Scientist: The target is arsenate reductase: MVVIHHNPDCGTSRNVLNIIKAAGYTPTVIEYLKEGWTKAQLLALFAATNLTPKTALRVSKSPAQELGLLSEDVTEETILEAMLEYPILVNRPIVCSEKGVKLCRPSETVLDLLEKWPEDEFYKEDGERVITTA

The starting nanobody, numbered sequentially like the target, is: EVQVVESGGGLVQPGGSLRLSCAASGFPPTYSTAYMAWYRQAPGNQHERVAIIYFSGITKYPDSVKGRFTISRDNAKNTGYLQMNSLKSEDTAVYYCARRLTSRNTPESYEYWGQGTQVTVSS

Backbone model:
């Protein structure tokens, strides 16, 4: 069983989803920008990934700077609360499997979570080759 | 239609106090205030930011008003405030509220300004 917290507007997230499908899985796809996050959900994901709100924060193409979240004075609790209000602030994609939970950036790190891999070579949307042979 | 409306300006003696208000309405769905800022402009001068409050609660002030001005907000009323104490003649200006609205789901944001409210500090 594989779960992906997916942003369809993100190339990395799409690449990860495509690797999972090419490996023969039918993943559960959670579009977190539509569903939002709960506090319990984020705390569990951060514990399992060994991330903090600060290290999981999406800075590029997000409102993090305008919300004042990049200041040295901002607490982890404040960043977490902002993530609940602005789901876009959580970096993506976070993937769960029987083998663990990982923020899959770059995309090919998702292979560490899969028991079976795509055959031979896989190509990202930009043409970059991902080596998928164990 | 997003509207930002300042109020609370007026004539005050040096050493006096005023409290400005910034009411906002008409926010598009899924947008909220990322920060609110107060600017002022005296005739012949450029705009000067005198206070900002971010969603995070972080505030910043330039040295010219630090310790005398306090920005605050009441999220339930969708209203922000600028408490101005120990006012000086050089504080005379039109004061503008600016609000940055940002999307919860996209990187889009927009900045809206009110019409301004006059503050005059004179004997």
């Amino acid at each position: 069983m594989v779960v992906i917290h997916h942003n369809p507007d993100c190339g990395t997230s799409r690449n990860v989803l495509n690797i999972i499908k090419a490996a023969g899985y039918t993943p559960t796809v959670i579009e977190y920008l539509k569903e939002g996050w709960t506090k319990a959900q984020l705390l569990a994901l951060f514990a399992a990934t060994n991330l903090t709100p600060k290290t999981a924060l999406r800075v590029s193409k997000s409102p993090a700077q305008e919300l004042g979240l990049l200041s040295e004075d901002v607490t982890e609790e404040t960043i977490l609360e902002a993530m609940l209000e602005y789901p876009i602030l959580v970096n993506r994609p976070i993937v769960c499997s029987e083998k663990g939970v990982k923020l899959c950036r770059p995309s090919e790190t998702v292979l560490d979570l899969l028991e079976k891999w795509p055959e031979d070579e896989f190509y990202k949307e930009d043409g970059e080759r991902v080596i998928t042979t164990a | 239609e997003v509207q930002v409306v300042e109020s609370g300006g007026g004539l005050v003696q040096p050493g006096g106090s005023l409290r400005l208000s910034c009411a906002a309405s008409g926010f598009p769905p899924t947008y909220s205030t990322a920060y609110m800022a107060w600017y002022r402009q005296a005739p012949g001068n450029q705009h000067e930011r005198v206070a900002i409050i971010y969603f995070s609660g972080i505030t910043k002030y330039p040295d010219s008003v630090k310790g005398r001005f306090t920005i605050s907000r009441d999220n339930a009323k969708n209203t922000g405030y600028l408490q101005m104490n120990s006012l000086k003649s050089e504080d005379t200006a039109v004061y503008y509220c600016a609000r940055r609205l940002t999307s919860r789901n996209t990187p889009e944001s927009y900045e809206y300004w009110g019409q301004g409210t006059q503050v005059t500090v004179s004997s």

Colleague: All structures and binding changes here are computed predictions, not measurements.

Scientist: Tell me whether T102I, in the binder's CDR3, raises binding.

Colleague: It doesn't; predicted binding is flat. Thr102 rests against the target's Pro63 and Tyr86. Isoleucine keeps both and reaches target Glu66, while other contacts come and go. The starting design remains the template, the best so far, on which each trial builds.

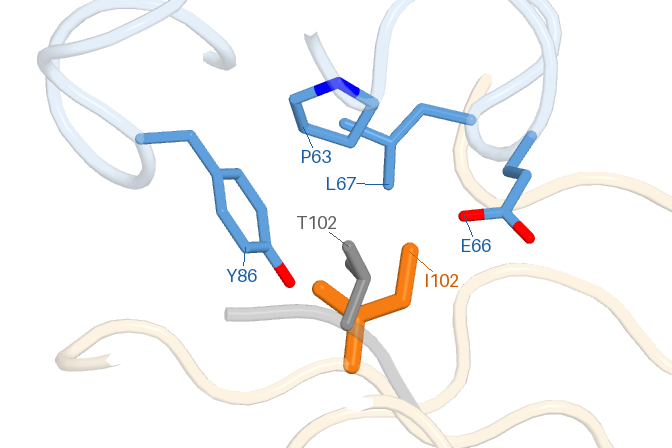
T102I beside target Pro63, Glu66 and Tyr86, with the old side chain gray, the new one orange and target residues blue. Here and below, any dashes link polar atoms that lie close in one sampled model; the description keeps to bonds found in a majority of the models.

Scientist: Is the R104M variant a poorer binder than the template?

Colleague: No, it is predicted to be equivalent. Methionine still lies against target Glu85 and Tyr86, trading arginine's salt bridge to Glu85 for a backbone hydrogen bond with target Ile88. The charge seems dispensable, but the template stays.

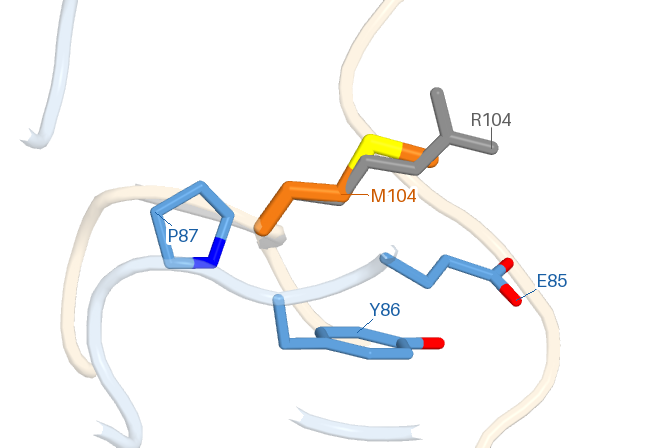
R104M near target Glu85, Tyr86 and Pro87.

Scientist: Can I order P107Y without worrying about losing binding?

Colleague: Yes, binding is expected to improve. Proline touches only Lys61 on the target, whereas tyrosine also covers Ser62, Pro63 and Ile88. That broader coverage probably helps, and binder Thr102 gains a hydrogen bond to target Glu66. P107Y joins the template.

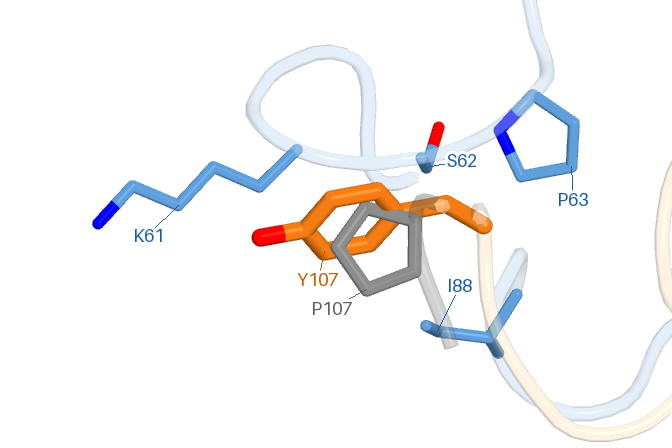
P107Y with target Lys61, Ser62, Pro63 and Ile88.

Scientist: Is I58R, in CDR2, predicted to strengthen or weaken binding?

Colleague: To weaken it. In this template, Ile58 sits against target Ser71, Asp73 and Val74. Arginine hydrogen-bonds to Ser71 and forms a salt bridge with Asp73, but leaves Val74, and binder Tyr107 loses target Ile88. The polar bonds apparently don't repay the lost nonpolar contact.

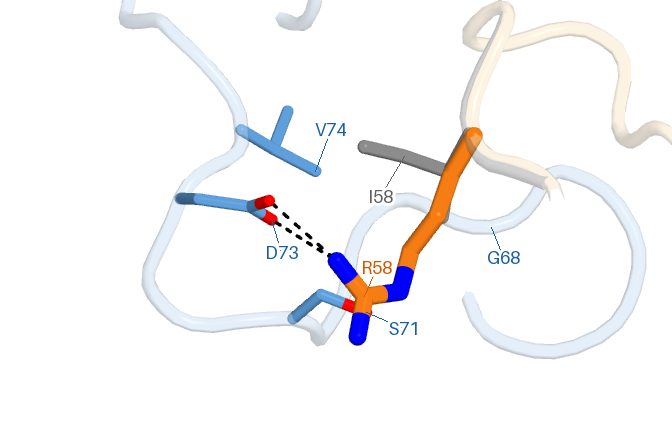
I58R beside target Ser71, Asp73 and Val74.

Scientist: Does S32W/S56H/I58F/R104K make this binder stickier?

Colleague: No, it is modelled as far less sticky. Trp32 in CDR1 loses serine's hydrogen bond to target Tyr86. His56 gives up the bonds to the target backbone at Leu67 and Gly68, meeting Thr78 instead. Phe58 retains only target Asp73, while Lys104 preserves the salt bridge to target Glu85. The lost hydrogen bonds may matter, but no single replacement can be blamed.

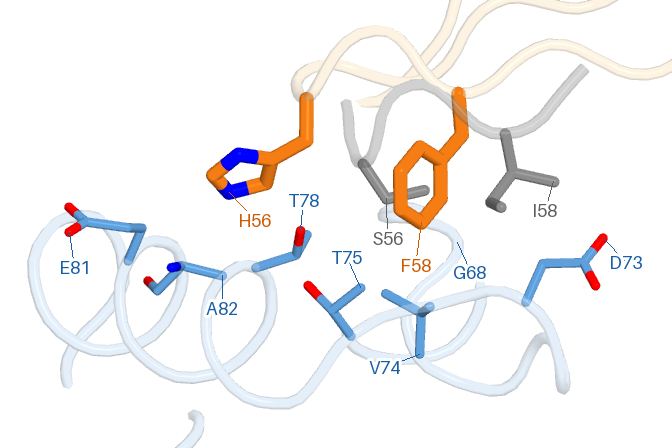
S56H/I58F near target Gly68, Asp73, Val74 and Thr78.

Scientist: Should I prioritize Y54T when choosing which binders to make?

Colleague: No, predicted binding falls sharply. Tyr54 in CDR2 lies along target Glu66, Leu67 and Gly68. Threonine adds a hydrogen bond to the Leu67 backbone but no longer reaches Glu66, and binder Ser109 also loses its bond to that glutamate. The ring's reach seems worth more than the new bond.

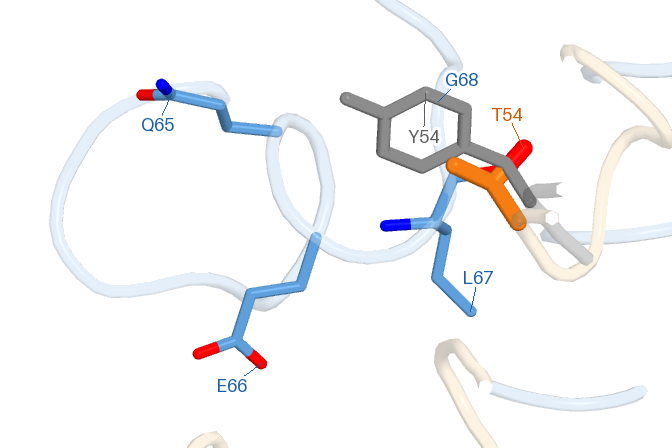
Y54T alongside target Glu66, Leu67 and Gly68.

Scientist: Does I58K raise binding?

Colleague: It doesn't; it lowers predicted binding. Like arginine, lysine pairs with target Asp73 and abandons Val74, and binder Tyr107 again loses target Ile88. Both results suggest that isoleucine's hydrophobic contact suits this spot better than a long, charged side chain, which is costly to strip of water.

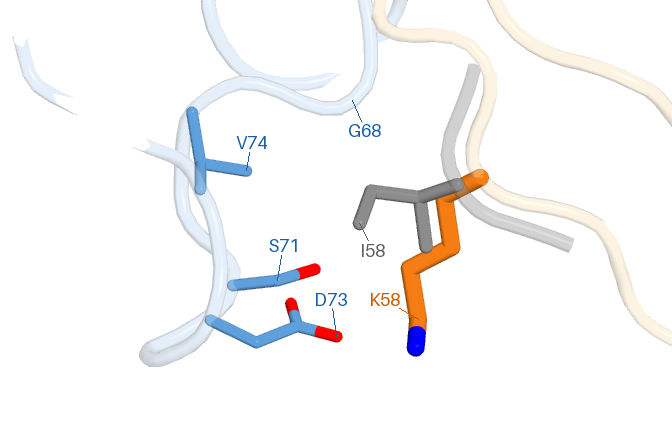
I58K with target Ser71, Asp73 and Val74.

Scientist: Is the S56P variant a poorer binder than the template?

Colleague: Yes, poorer by prediction. Ser56 uses both its backbone and its hydroxyl to bond with the target backbone around Leu67 and Gly68. Proline has neither an amide hydrogen nor a hydroxyl, and simply leans on target Thr78, which plausibly explains the drop.

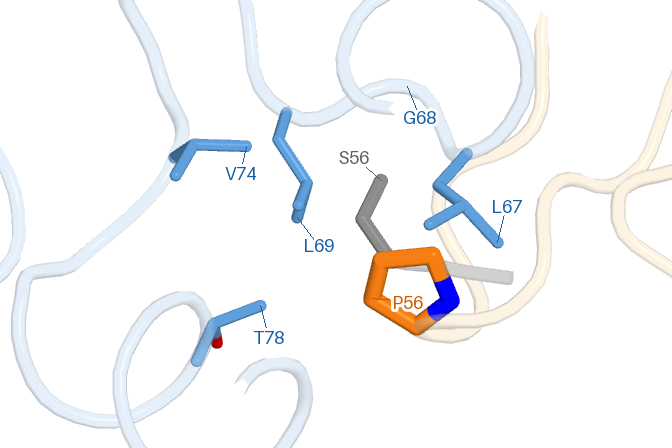
S56P near target Leu67, Gly68 and Thr78.

Scientist: Can I safely order F55L/R100S/T106N/S109E?

Colleague: No, expect binding to drop a long way. The variant cannot be placed reliably on the target, so its contacts are unknown. In the template, Phe55 nestles among target Leu67, Ala82, Glu85 and Tyr86, Thr106 grazes target Ile88, and Arg100 and Ser109 both bond to target Glu66. Removing a positive charge and adding a negative one there could repel that glutamate, though this is conjecture.

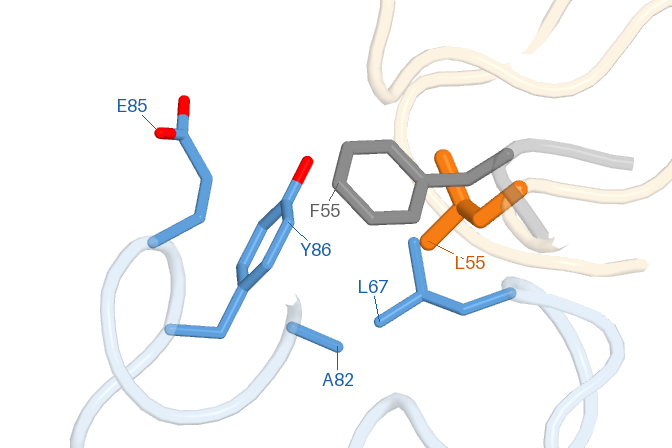
F55L, with the variant laid onto the template's pose, among target Leu67, Ala82, Glu85 and Tyr86.

Scientist: Would F55W strengthen or weaken binding?

Colleague: It is predicted to strengthen it. On the target, tryptophan keeps Leu67, Ala82 and Glu85, exchanges Tyr86 for Glu81, and hydrogen-bonds to Glu85. The indole probably suits this partly greasy, partly acidic patch because it offers a broad face and a donor that phenylalanine lacks. F55W is carried forward.

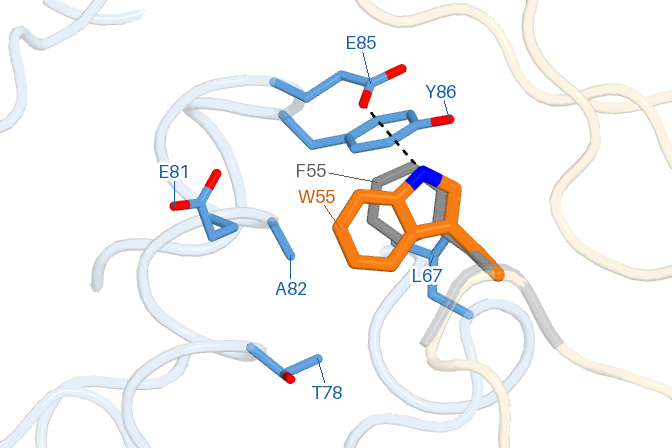
F55W among target Leu67, Glu81, Ala82, Glu85 and Tyr86.

Scientist: Does W55Y/R100K/S103A/S109T make it stickier?

Colleague: No, less sticky in the predictions. Tyr55 still bonds to target Glu85, and Ala103, like serine, only brushes target Tyr86. The clearer change is at target Glu66: Lys100 touches it without arginine's salt bridge, and the hydrogen bonds from binder positions 102 and 109 disappear. That may be the cost, though the replacements aren't separated.

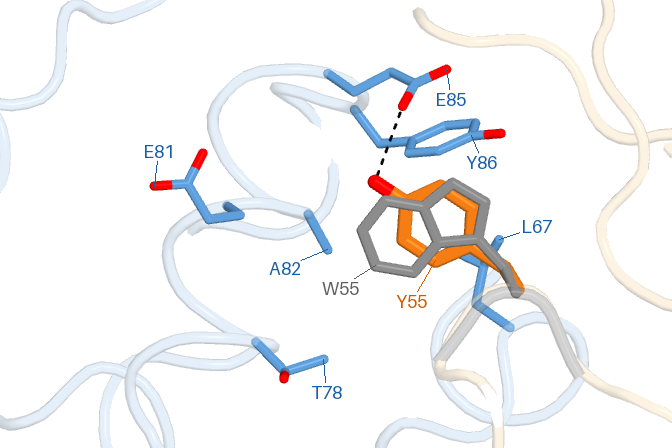
W55Y beside target Leu67, Ala82, Glu85 and Tyr86.

Scientist: Should Y35F/S56L/R100K/S103R be a priority?

Colleague: No, computed binding falls steeply. No trustworthy bound arrangement emerges, so new contacts can't explain it. In the template, Tyr35 and Arg100 engage target Glu66, while Ser103 hardly meets the target. Leucine also removes the hydroxyl that Ser56 offers the target backbone, one possible cause among several.

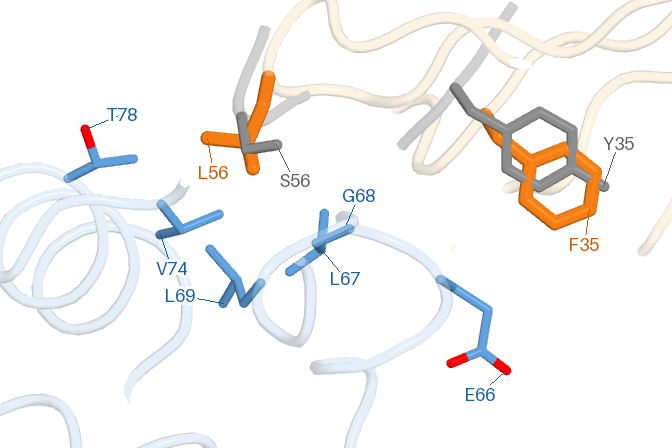
Y35F/S56L with target Glu66, Leu67 and Gly68.

Scientist: Tell me whether Y35N/T102V/R104P/Y107P raises binding.

Colleague: It does, according to the predictions. Asn35 hydrogen-bonds to the backbone of target Glu66, a residue tyrosine only touches. Val102 loses threonine's bond to Glu66 but lies against target Pro63 and Tyr86. Pro104 leaves target Glu85, keeps Tyr86 and makes a backbone bond with Ile88, and the restored Pro107 meets target Lys61 and Ile88.

Binder Trp55 also gains target Leu69 and Tyr86, although binder Arg100 loses its salt bridge. A snugger nonpolar fit may outweigh that loss. The credit belongs to the set, which enters the template.

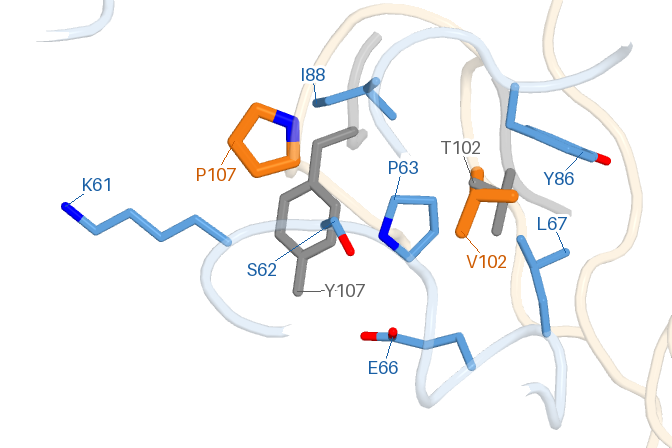
T102V/Y107P near target Lys61, Pro63, Tyr86 and Ile88.

Scientist: Is W55F/I58L/S103G/P104R a poorer binder than that template?

Colleague: Yes, it is predicted to be much poorer. Phe55 loses target Leu69, Glu81 and Glu85, and Leu58 slips off target Val74. Arg104 touches target Pro87 in place of Tyr86 and the Ile88 backbone bond. Gly103 makes little contact, like serine, but adding glycine while removing proline may loosen CDR3.

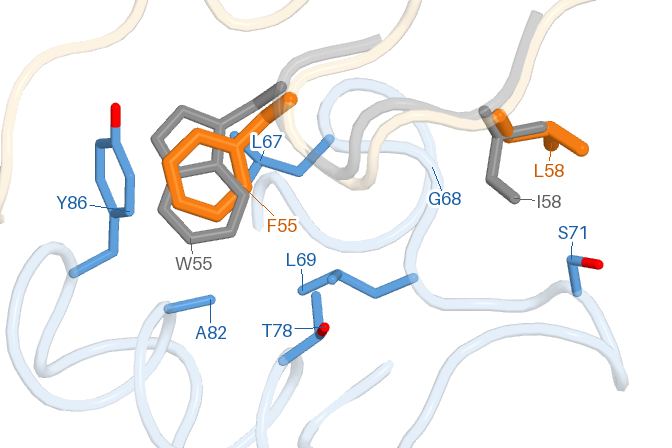
W55F/I58L among target Leu67, Leu69, Ser71, Ala82 and Tyr86.

Scientist: Can I order S32R/P104L/N105Y/P107Y without risking binding?

Colleague: No, predicted binding drops. Arg32 swaps a hydrogen bond to target Tyr86 for a salt bridge with Glu85, Leu104 loses the backbone bond to target Ile88, and Tyr105 finds no lasting partner. Tyr107 spreads over target Leu33, Pro63, Tyr86 and Ile88, yet binder Ala34, Trp55 and Ile58 all lose contact elsewhere. A replacement that helps alone in one template need not rescue a combination in another.

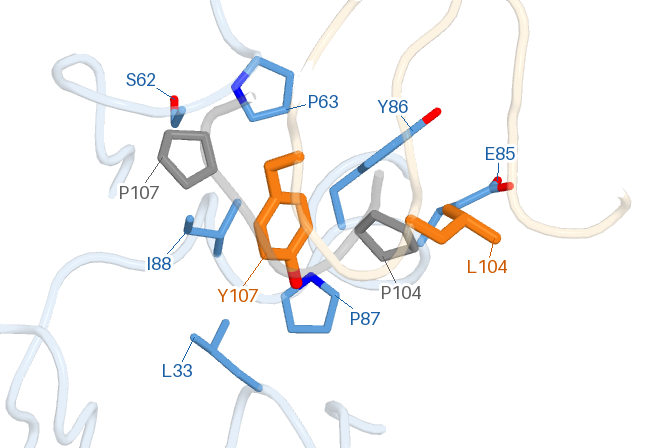
P104L/P107Y beside target Leu33, Pro63, Tyr86 and Ile88.

Scientist: Is W55F alone predicted to strengthen or weaken binding?

Colleague: To weaken it. Phenylalanine holds target Leu67, Ala82, Glu85 and Tyr86, but loses Leu69, Glu81 and the hydrogen bond to Glu85, again suggesting that the indole's size and donor matter. The drop is smaller than with W55F/I58L/S103G/P104R, so those other replacements together probably add harm.

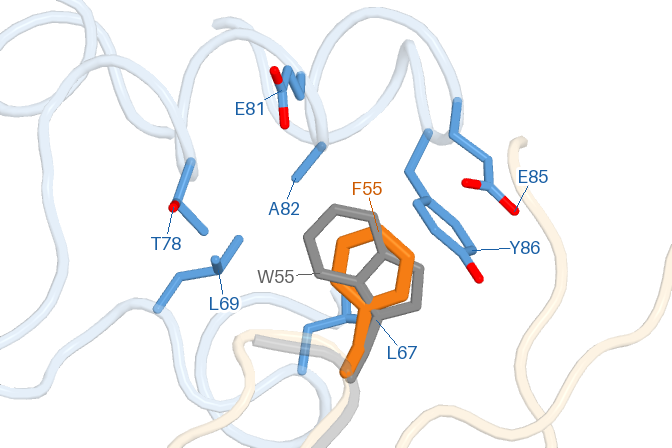
W55F with target Leu67, Leu69, Glu81, Ala82, Glu85 and Tyr86.

Scientist: Which design is best overall?

Colleague: The one carrying Y35N/F55W/T102V/R104P, predicted to bind far better than the start, with a confidently modelled interface: EVQVVESGGGLVQPGGSLRLSCAASGFPPTYSTANMAWYRQAPGNQHERVAIIYWSGITKYPDSVKGRFTISRDNAKNTGYLQMNSLKSEDTAVYYCARRLVSPNTPESYEYWGQGTQVTVSS

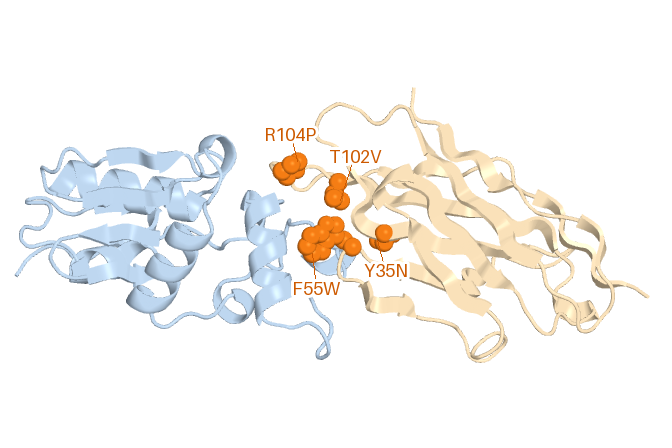
The whole final complex, target pale blue and binder pale orange, with side chains that differ from the start as orange spheres.

Scientist: So what does this target want from a binder?

Colleague: In CDR2, the predictions favor Tyr54 along target Glu66 to Gly68, Trp55 between target Leu67 and the helix bearing Glu85, a small Ser56 bonding to the target backbone, and hydrophobic Ile58 against target Val74. As a group, they favor polar Asn35 at the backbone of target Glu66 and compact, nonpolar Val102, Pro104 and Pro107 across target Lys61, Pro63, Tyr86 and Ile88.

On the binder, they argue against shrinking the aromatics at 54 and 55, sacrificing the hydrogen bonds of Ser56, or putting a positive charge at 58. Although the site is rich in acidic residues, no trial that adds a salt bridge improves predicted binding; close packing and backbone hydrogen bonds appear to count for more.